A proline in a loop just past the end of a helix marks the site studied here on the target, the sorbose-specific phosphotransferase enzyme IIB component from the Terrabacteria group. The binder is a nanobody (VHH) of 121 residues. All structures and all shifts in binding are computed, and no measurement has checked them.

Target sequence: MKHILVTRIDDRLIHGQVVTAWIKQYPINKILIIDNELSRNKLMGRIYKAAAPVGIEVVIMDQEMAEGFLKEDPGPKENLMILVKVPQVLEKLIGSGISIDKIILGGMGAKPGRKTFNKNVSANEEETGCFKRIIEGGVEIYYQLVPNDKEVNIRKMLS

Starting nanobody: QVQLVESGGGLVQAGGSLRLSCAASGFTFSTAGMWWYRQAPGKEREWVAAIISSGSRTWYADSVKGRFTISRDNAKNTVYLQMNSLKPEDTAVYYCNVRGLGGSSGGAQYWGQGTQVTVSA

The predicted pose of the binder on its target:
């Protein structure tokens, strides 16, 4: 099983100073983006890899490849941040036997069909149901933009 | 100027202990995580331990878990590495490290000059 230091939902993936704030405090050296559409888009893939902070490798995988990769033993210098746009990717990882004990929700922006929960988090019924199933399975989900923010358990948002 | 100065290295017999210190200056120490790395002769530099800015979370490489303890004193701008049950394979130059400093994307990374640890059989 790979060393997973941070598992984060942020529908903007790598943006601005947010990722820098996390690598400033966590010994991350690889960011694994799991997204089926992005894994097939060579141009956008190169853009996200070029956006990598210095000393951080960005790797983009589809769901099946990521499930296999995460079950392997860690290589040298493999301290991972998992980064996804939606909670369904993480539910599938957990269901496949990947050990994740905490999820950081950074942002899910407004889209058609999503309802707003706070300034940075909107979710539709499917996504909300996904959060509830993850929590019922024993995985805590906290809203937190940067490490210096207080963690806010999202149970209150789902009531 | 960012400076990191390691000390406390030396020669020790297997099973012994050492405590390394890293004095930091030139940045706001209390807002940054700190790292220890080591480099044995002929090998690549490897990560050893990390500590979050508050000191409330720590991480260790598998090879040192249960033997090494990282800590920090934010009032003294110092990070420590307590090394117990030392083995010959722990012989290396030990470096402290900080990253993500400054306003540029990805931030800047800085290293100390290192302190030698030698563990004799």
């Amino acid at each position: 099983m790979k060393h997973i230091l941070v598992t984060r939902i942020d529908d903007r993936l790598i943006h601005g100073q947010v990722v820098t704030a996390w690598i400033k405090q966590y010994p991350i050296n690889k960011i694994l983006i799991i997204d089926n559409e992005l894994s097939r888009n060579k141009l956008m893939g190169r853009i996200y890899k070029a956006a990598a902070p210095v000393g951080i490798e960005v790797v983009i995988m589809d769901q099946e490849m990521a499930e296999g990769f995460l079950k392997e033993d860690p290589g040298p210098k493999e301290n991972l941040m998992i980064l996804v746009k939606v909670p369904q990717v993480l539910e599938k990882l957990i269901g496949s036997g990947i050990s994740i004990d905490k999820i950081i929700l950074g942002g899910m922006g407004a889209k058609p069909g999503r309802k707003t929960f706070n300034k940075n988090v909107s979710a539709n019924e499917e996504e909300t149901g996904c959060f509830k199933r993850i929590i019922e399975g024993g995985v805590e989900i906290y809203y937190q933009l940067v490490p210096n923010d207080k963690e806010v358990n999202i149970r209150k948002m789902l009531s | 100027q960012v400076q990191l100065v390691e000390s406390g290295g030396g020669l020790v017999q297997a099973g012994g202990s050492l405590r390394l210190s890293c004095a930091a200056s030139g940045f706001t120490f209390s807002t940054a995580g700190m790292w220890w790395y080591r480099q044995a002769p002929g090998k690549e530099r490897e990560w050893v331990a990390a500590i979050i800015s508050s000191g409330s979370r720590t991480w260790y490489a598998d090879s040192v878990k249960g033997r090494f303890t990282i800590s920090r004193d934010n009032a003294k701008n110092t990070v420590y590495l307590q090394m117990n049950s030392l083995k010959p394979e722990d012989t290396a130059v030990y470096y402290c490290n900080v990253r993500g400093l400054g306003g540029s994307s990805g931030g800047a990374q800085y290293w100390g000059q290192g302190t030698q640890v030698t563990v004799s059989a």

Residues are numbered sequentially along each chain, not by an antibody scheme. The starting nanobody gathers around the target's stretch from Ile23 to Ile28, with its Trp35, Trp47, Ala50 and Trp59 against the target's Pro27. Each mutant is made from the best design so far, called the working design, and is compared with it. Mutated residues always belong to the binder.

The first mutant changes Arg57 to Tyr in CDR2 and is predicted to bind worse than the working design. Arg57 hydrogen bonds to the target's Tyr26, although it also lies near the like charge of the target's Lys102. Tyrosine removes that charge, but the mutant cannot be placed reliably on the target. The arginine's hydrogen bond may be worth more than its repulsion costs.

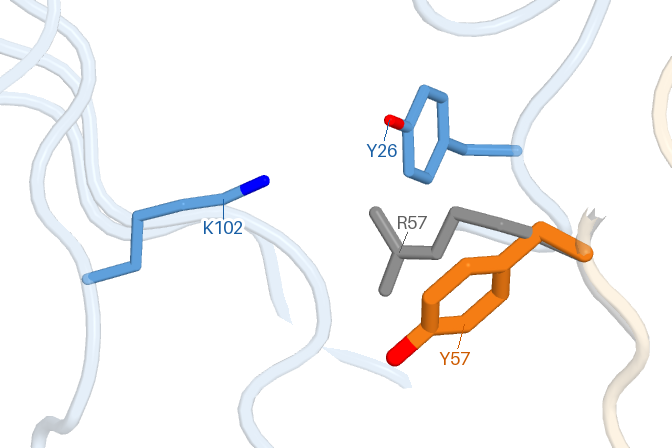
Arg57 to Tyr, laid onto the earlier pose by the target's Tyr26 and Lys102, with the old side chain gray, the new one orange and target residues blue. Here and below, any dashes link polar atoms that lie close in one sampled model; some don't hold up in repeat predictions, and the text doesn't count them.

Consider Trp35 to Lys, in CDR1. The predicted affinity is lowered. Trp35 lies across the target's Lys24, Gln25 and Pro27, whereas the lysine mutant has no dependable binding geometry. One possible reason is that a positive charge is poorly accommodated in this enclosed spot, near the target's Lys24 and the binder's own Arg99.

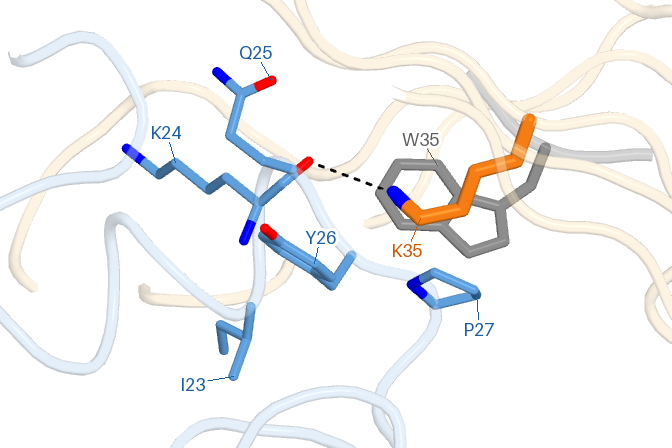
Trp35 to Lys, shown with the target's Ile23 through Pro27.

For Trp35 to Gln, the computed verdict is a large gain. Glutamine keeps the contact with the target's Pro27 and gives up those with Lys24 and Gln25. Elsewhere, the backbone of the binder's Thr31 gains a hydrogen bond to the target's Gln25, and the binder's Asp62 gains one to the target's His3. A smaller side chain plausibly lets the surfaces settle together, and the lysine result suggests that being neutral matters too. Gln35 enters the working design.

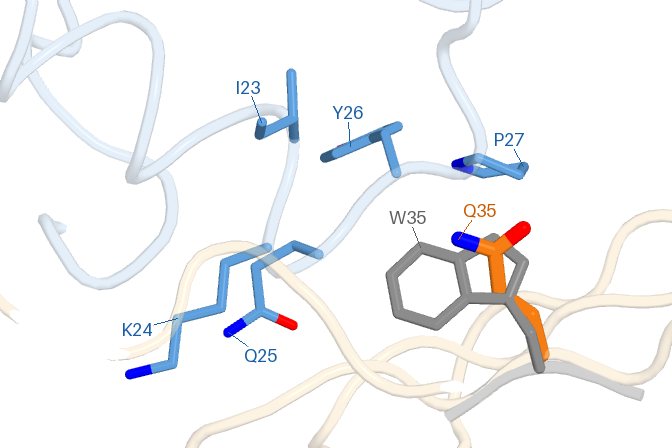
Trp35 to Gln, shown with the target's Ile23 through Pro27.

As for Arg99 to Ser with Ser105 to Asn, both in CDR3, the binder is expected to end up binding far worse. Arg99 rests against the target's Ile23 and hydrogen bonds to the backbone of Ile23, Tyr26 and Ile28, while Ser105 only grazes the target's Gly16 and Thr20. No trustworthy pose emerges for the mutant. Serine is too short to replace the arginine's bonds, which is the likelier cause, although the mutations are not tested apart.

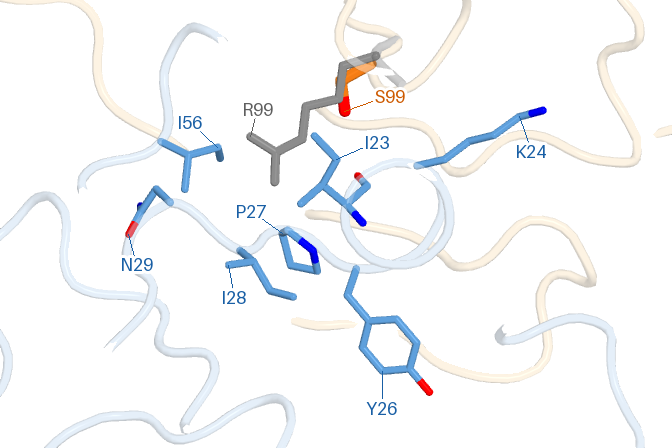
Arg99 to Ser, laid onto the earlier pose near the target's Ile23, Tyr26 and Ile28.

Ala32 to Pro, in CDR1, amounts to a neutral change in predicted binding. Proline sits against the target's Lys24 as alanine does, so a compact nonpolar residue seems sufficient. The binder does lose the salt bridge from Glu44 to the target's Lys77, the contact of Ile52 with the target's Tyr26, and the bond from Arg99 to the target's Ile23 backbone. The contacts do not show why these losses cost so little. The working design keeps Ala32.

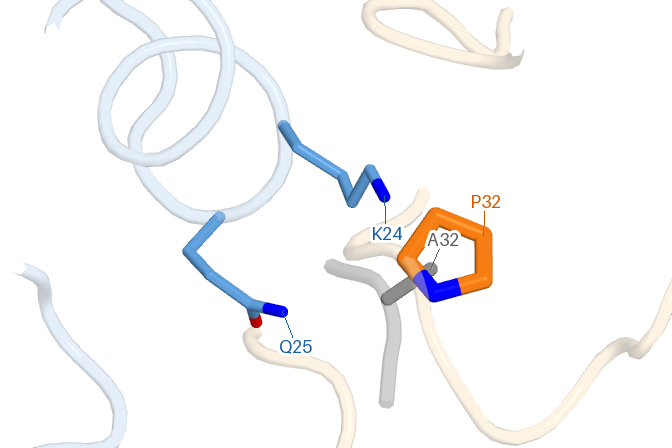
Ala32 to Pro, beside the target's Lys24 and Gln25.

With Thr31 to Val in CDR1 and Gly107 to Arg in CDR3, modelled binding trails that of the working design by a wide margin. Val31 preserves the backbone hydrogen bond to the target's Gln25. Gly107 only brushes the target's Thr20, whereas Arg107 reaches the target's Val54 and bonds to the backbone of its Ala51 and Ala52. Meanwhile the binder's Gly103 and Gly106 lose their backbone bonds to the target's Gln17 and Thr20, respectively. The arginine may gain its contacts by pulling CDR3 out of place, but a cost from the valine cannot be excluded.

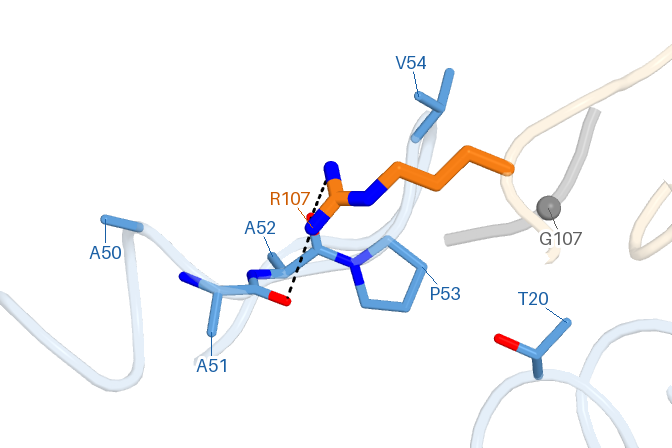
Gly107 to Arg, with the target's Thr20 and Ala50 through Val54.

Next to the working design, the Ala32 to Gln mutant is predicted to bind worse. Alanine fits against the target's Lys24, but the longer glutamine only skims Lys24 and Gln25. The binder's Tyr37 gains a hydrogen bond to the target's Asn29, while the Glu44 salt bridge, the bond from Arg99 to the target's Ile23 and the bond from Gly103 to the target's Gln17 disappear. Since proline is tolerated despite some of the same losses, close contact from a compact side chain may be what counts at position 32.

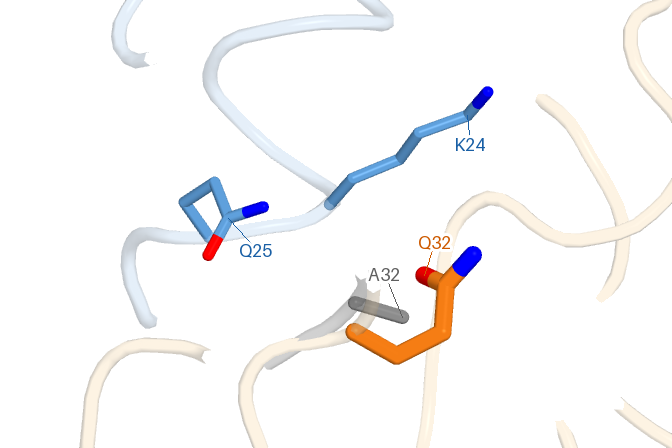
Ala32 to Gln, beside the target's Lys24 and Gln25.

Consider Ile52 to Arg together with Arg57 to Ser, both in CDR2. The computed affinity drops sharply. In the working design, Ile52 covers the target's Gln25 and Tyr26, and Arg57 bonds to that same tyrosine. The mutant yields no reliable complex. It puts a charge in place of a nonpolar contact and shortens a hydrogen-bonding side chain, and either change could undermine the hold on Tyr26.

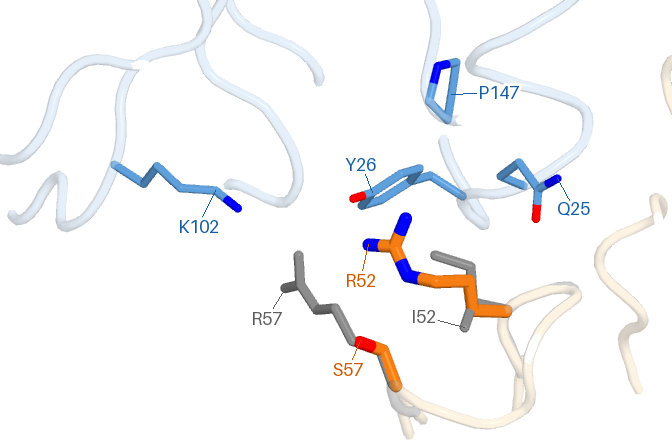
Ile52 to Arg and Arg57 to Ser, laid onto the earlier pose with the target's Gln25, Tyr26, Lys102 and Pro147.

For Ile52 to Met with Arg99 to Lys, the predicted verdict is a gain. Methionine retains the contacts with the target's Gln25 and Tyr26. Lysine keeps the bonds to the backbone of the target's Ile23, Tyr26 and Ile28, and now leans on Ile56 instead of Ile23. Its ammonium group suits the backbone carbonyls that are typically exposed where a helix ends.

In the binder's framework, Glu44 and Glu46 come to rest against the target's Pro76, and Trp47 forms a backbone-to-backbone bond with it. The Glu44 salt bridge to the target's Lys77 is lost, but Arg57 is also no longer close to the target's Lys102. Neither mutation can be credited alone, and both Met52 and Lys99 join Gln35 in the working design.

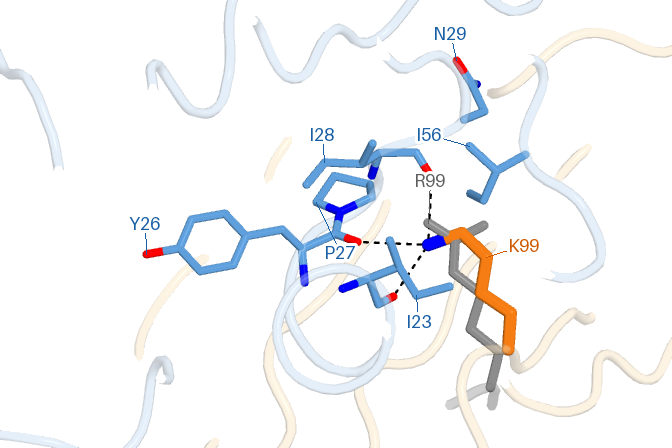
Arg99 to Lys, with the target's Ile23, Tyr26, Ile28 and Ile56 among the residues drawn.

As for Arg57 to Ile with Leu101 to Ile, in CDR2 and CDR3, the binder is expected to bind much more weakly. Arg57 supplies a hydrogen bond to the target's Tyr26 that an isoleucine side chain cannot make, and Leu101 has only a glancing contact with the target's Lys24. The mutant's placement is uncertain. The result agrees with the other replacements of Arg57, though the altered branching at position 101 may contribute.

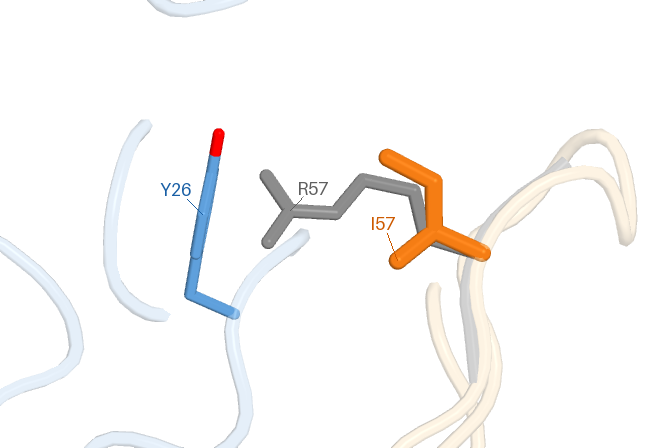
Arg57 to Ile, laid onto the earlier pose beside the target's Tyr26.

Lys99 to Asn with Gly107 to Glu is a major setback in predicted binding. Lys99 ties CDR3 to the target's backbone, and Gly107 lies lightly against the target's Thr20 and Val54. Here too, no convincing arrangement of the complex is found. Asparagine probably lacks the reach and charge to stand in for lysine, and glutamate adds bulk and charge to a glycine-rich loop. Their separate effects are unknown.

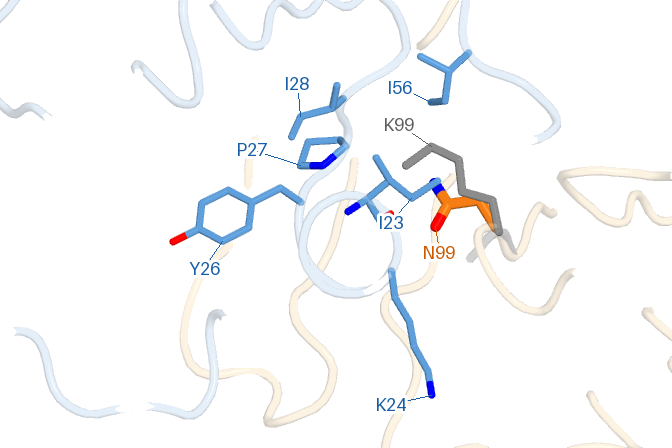
Lys99 to Asn, laid onto the earlier pose near the target's Ile23, Tyr26, Ile28 and Ile56.

With Leu101 to His, modelled binding falls far below that of the working design. Both residues make only marginal contact with the target's Lys24, and the differences appear nearby. The binder's Ala32 loses its contact with Lys24, and Lys99 loses its bonds to the target's Ile23 and Tyr26. Arg57 gains packing against Tyr26 but again approaches the target's Lys102. Leucine may therefore help to hold CDR1 and CDR3 in position despite contributing little direct contact.

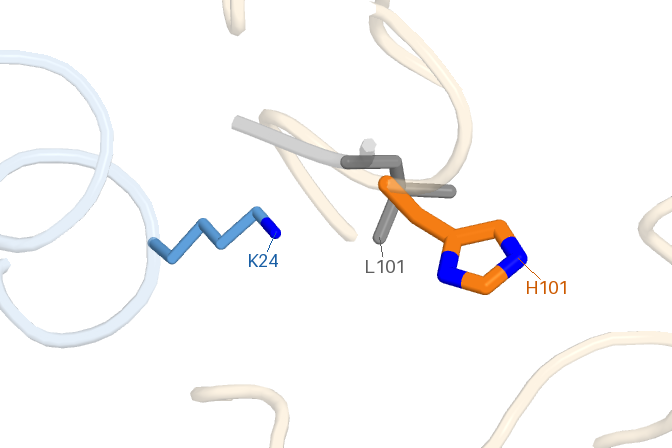
Leu101 to His, beside the target's Lys24.

Next to the working design, the Leu101 to Tyr mutant is predicted to bind far worse. Tyrosine makes fuller contact with the target's Lys24 than leucine does, but the binder's Ala32 loses its own contact with that residue. Histidine brings the same loss, which suggests that a ring at position 101 disturbs the fit of CDR1.

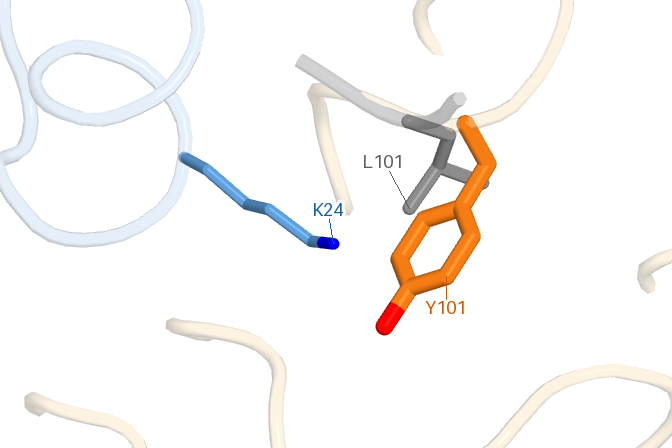
Leu101 to Tyr, beside the target's Lys24.

Consider Ser53 to Thr, in CDR2, with Lys99 to Tyr. The expected affinity is greatly lowered. Ser53 bonds to the target's Gln25 through both backbone and side chain, whereas Thr53 merely brushes Lys24. Tyr99 lies along the target's Gln25, Tyr26 and Pro27 and bonds to the Gln25 backbone, replacing the lysine's network. The binder's Thr31, Ala32 and Gly33 lose their holds on the target's Lys24 and Gln25, and Arg57 nears its Lys102. New contacts from the binder's Tyr37 to the target's Lys77 and from Trp47 to His3 apparently do not compensate. The interface seems to shift, and either mutation could be responsible.

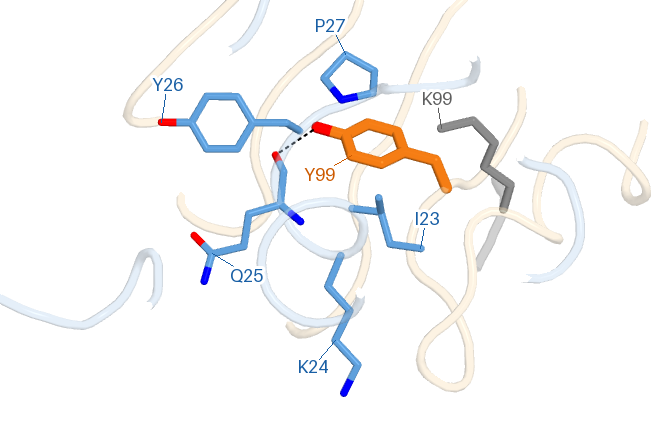
Lys99 to Tyr, with the old binder laid onto the new pose beside the target's Ile23 through Pro27.

For Ser53 to His with Gly107 to His, the computed verdict is a large loss. His53 touches and hydrogen bonds to the target's Gln25 but lacks the serine's backbone bond. His107 goes beyond the glycine's light contact, lying against the target's Pro53 and Val54 and bonding to the Val54 backbone. However, the binder's Lys99 loses its bond to the target's Ile23, and Arg57 comes close to the target's Lys102. Added bulk at either position may displace the central contacts, so the working design stands.

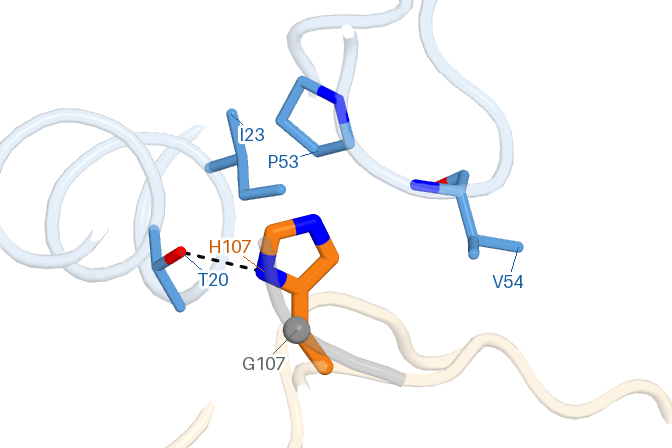
Gly107 to His, with the target's Thr20, Ile23, Pro53 and Val54.

The best design overall carries Trp35 to Gln, Ile52 to Met and Arg99 to Lys. It is predicted to bind far better than the starting nanobody, and its interface is modelled with confidence.

Final nanobody: QVQLVESGGGLVQAGGSLRLSCAASGFTFSTAGMQWYRQAPGKEREWVAAIMSSGSRTWYADSVKGRFTISRDNAKNTVYLQMNSLKPEDTAVYYCNVKGLGGSSGGAQYWGQGTQVTVSA

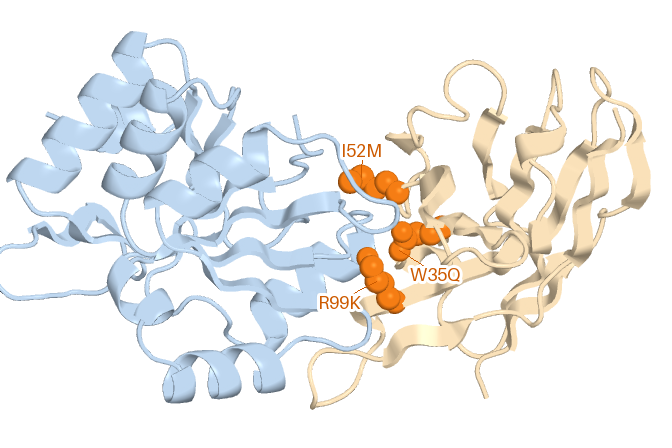
The final complex, with the target pale blue, the binder pale orange and the side chains that differ from the start as orange spheres.

The predictions favor a binder that fits closely around the target's Ile23 to Ile28. At binder position 99 they favor a long, positive side chain, lysine or arginine, that bonds to the target's backbone. Around the target's Pro27 they favor neutral glutamine at position 35 over tryptophan or lysine, alongside the binder's Trp47, Ala50 and Trp59. The target's Gln25 and Tyr26 are served by a nonpolar residue at position 52, a small hydrogen-bonding serine at 53 and arginine at 57. The target's Lys24 is met by a compact residue at position 32 and the backbone of Gly33, with leucine kept nearby at 101. Framework contacts with the target's His3, Asn29 and Pro76 complete the interface.

The predictions disfavor glutamine at position 32, a positive charge at 35, tyrosine at 57 and aromatic rings at 101. Short or aromatic residues at 99, and replacements for Ser53 or Gly107, also fare poorly, though these are seen only in paired mutations. Extra contacts at the edge of the site are not predicted to pay when the existing backbone hydrogen bonds and the fit against the target's Lys24 are disturbed.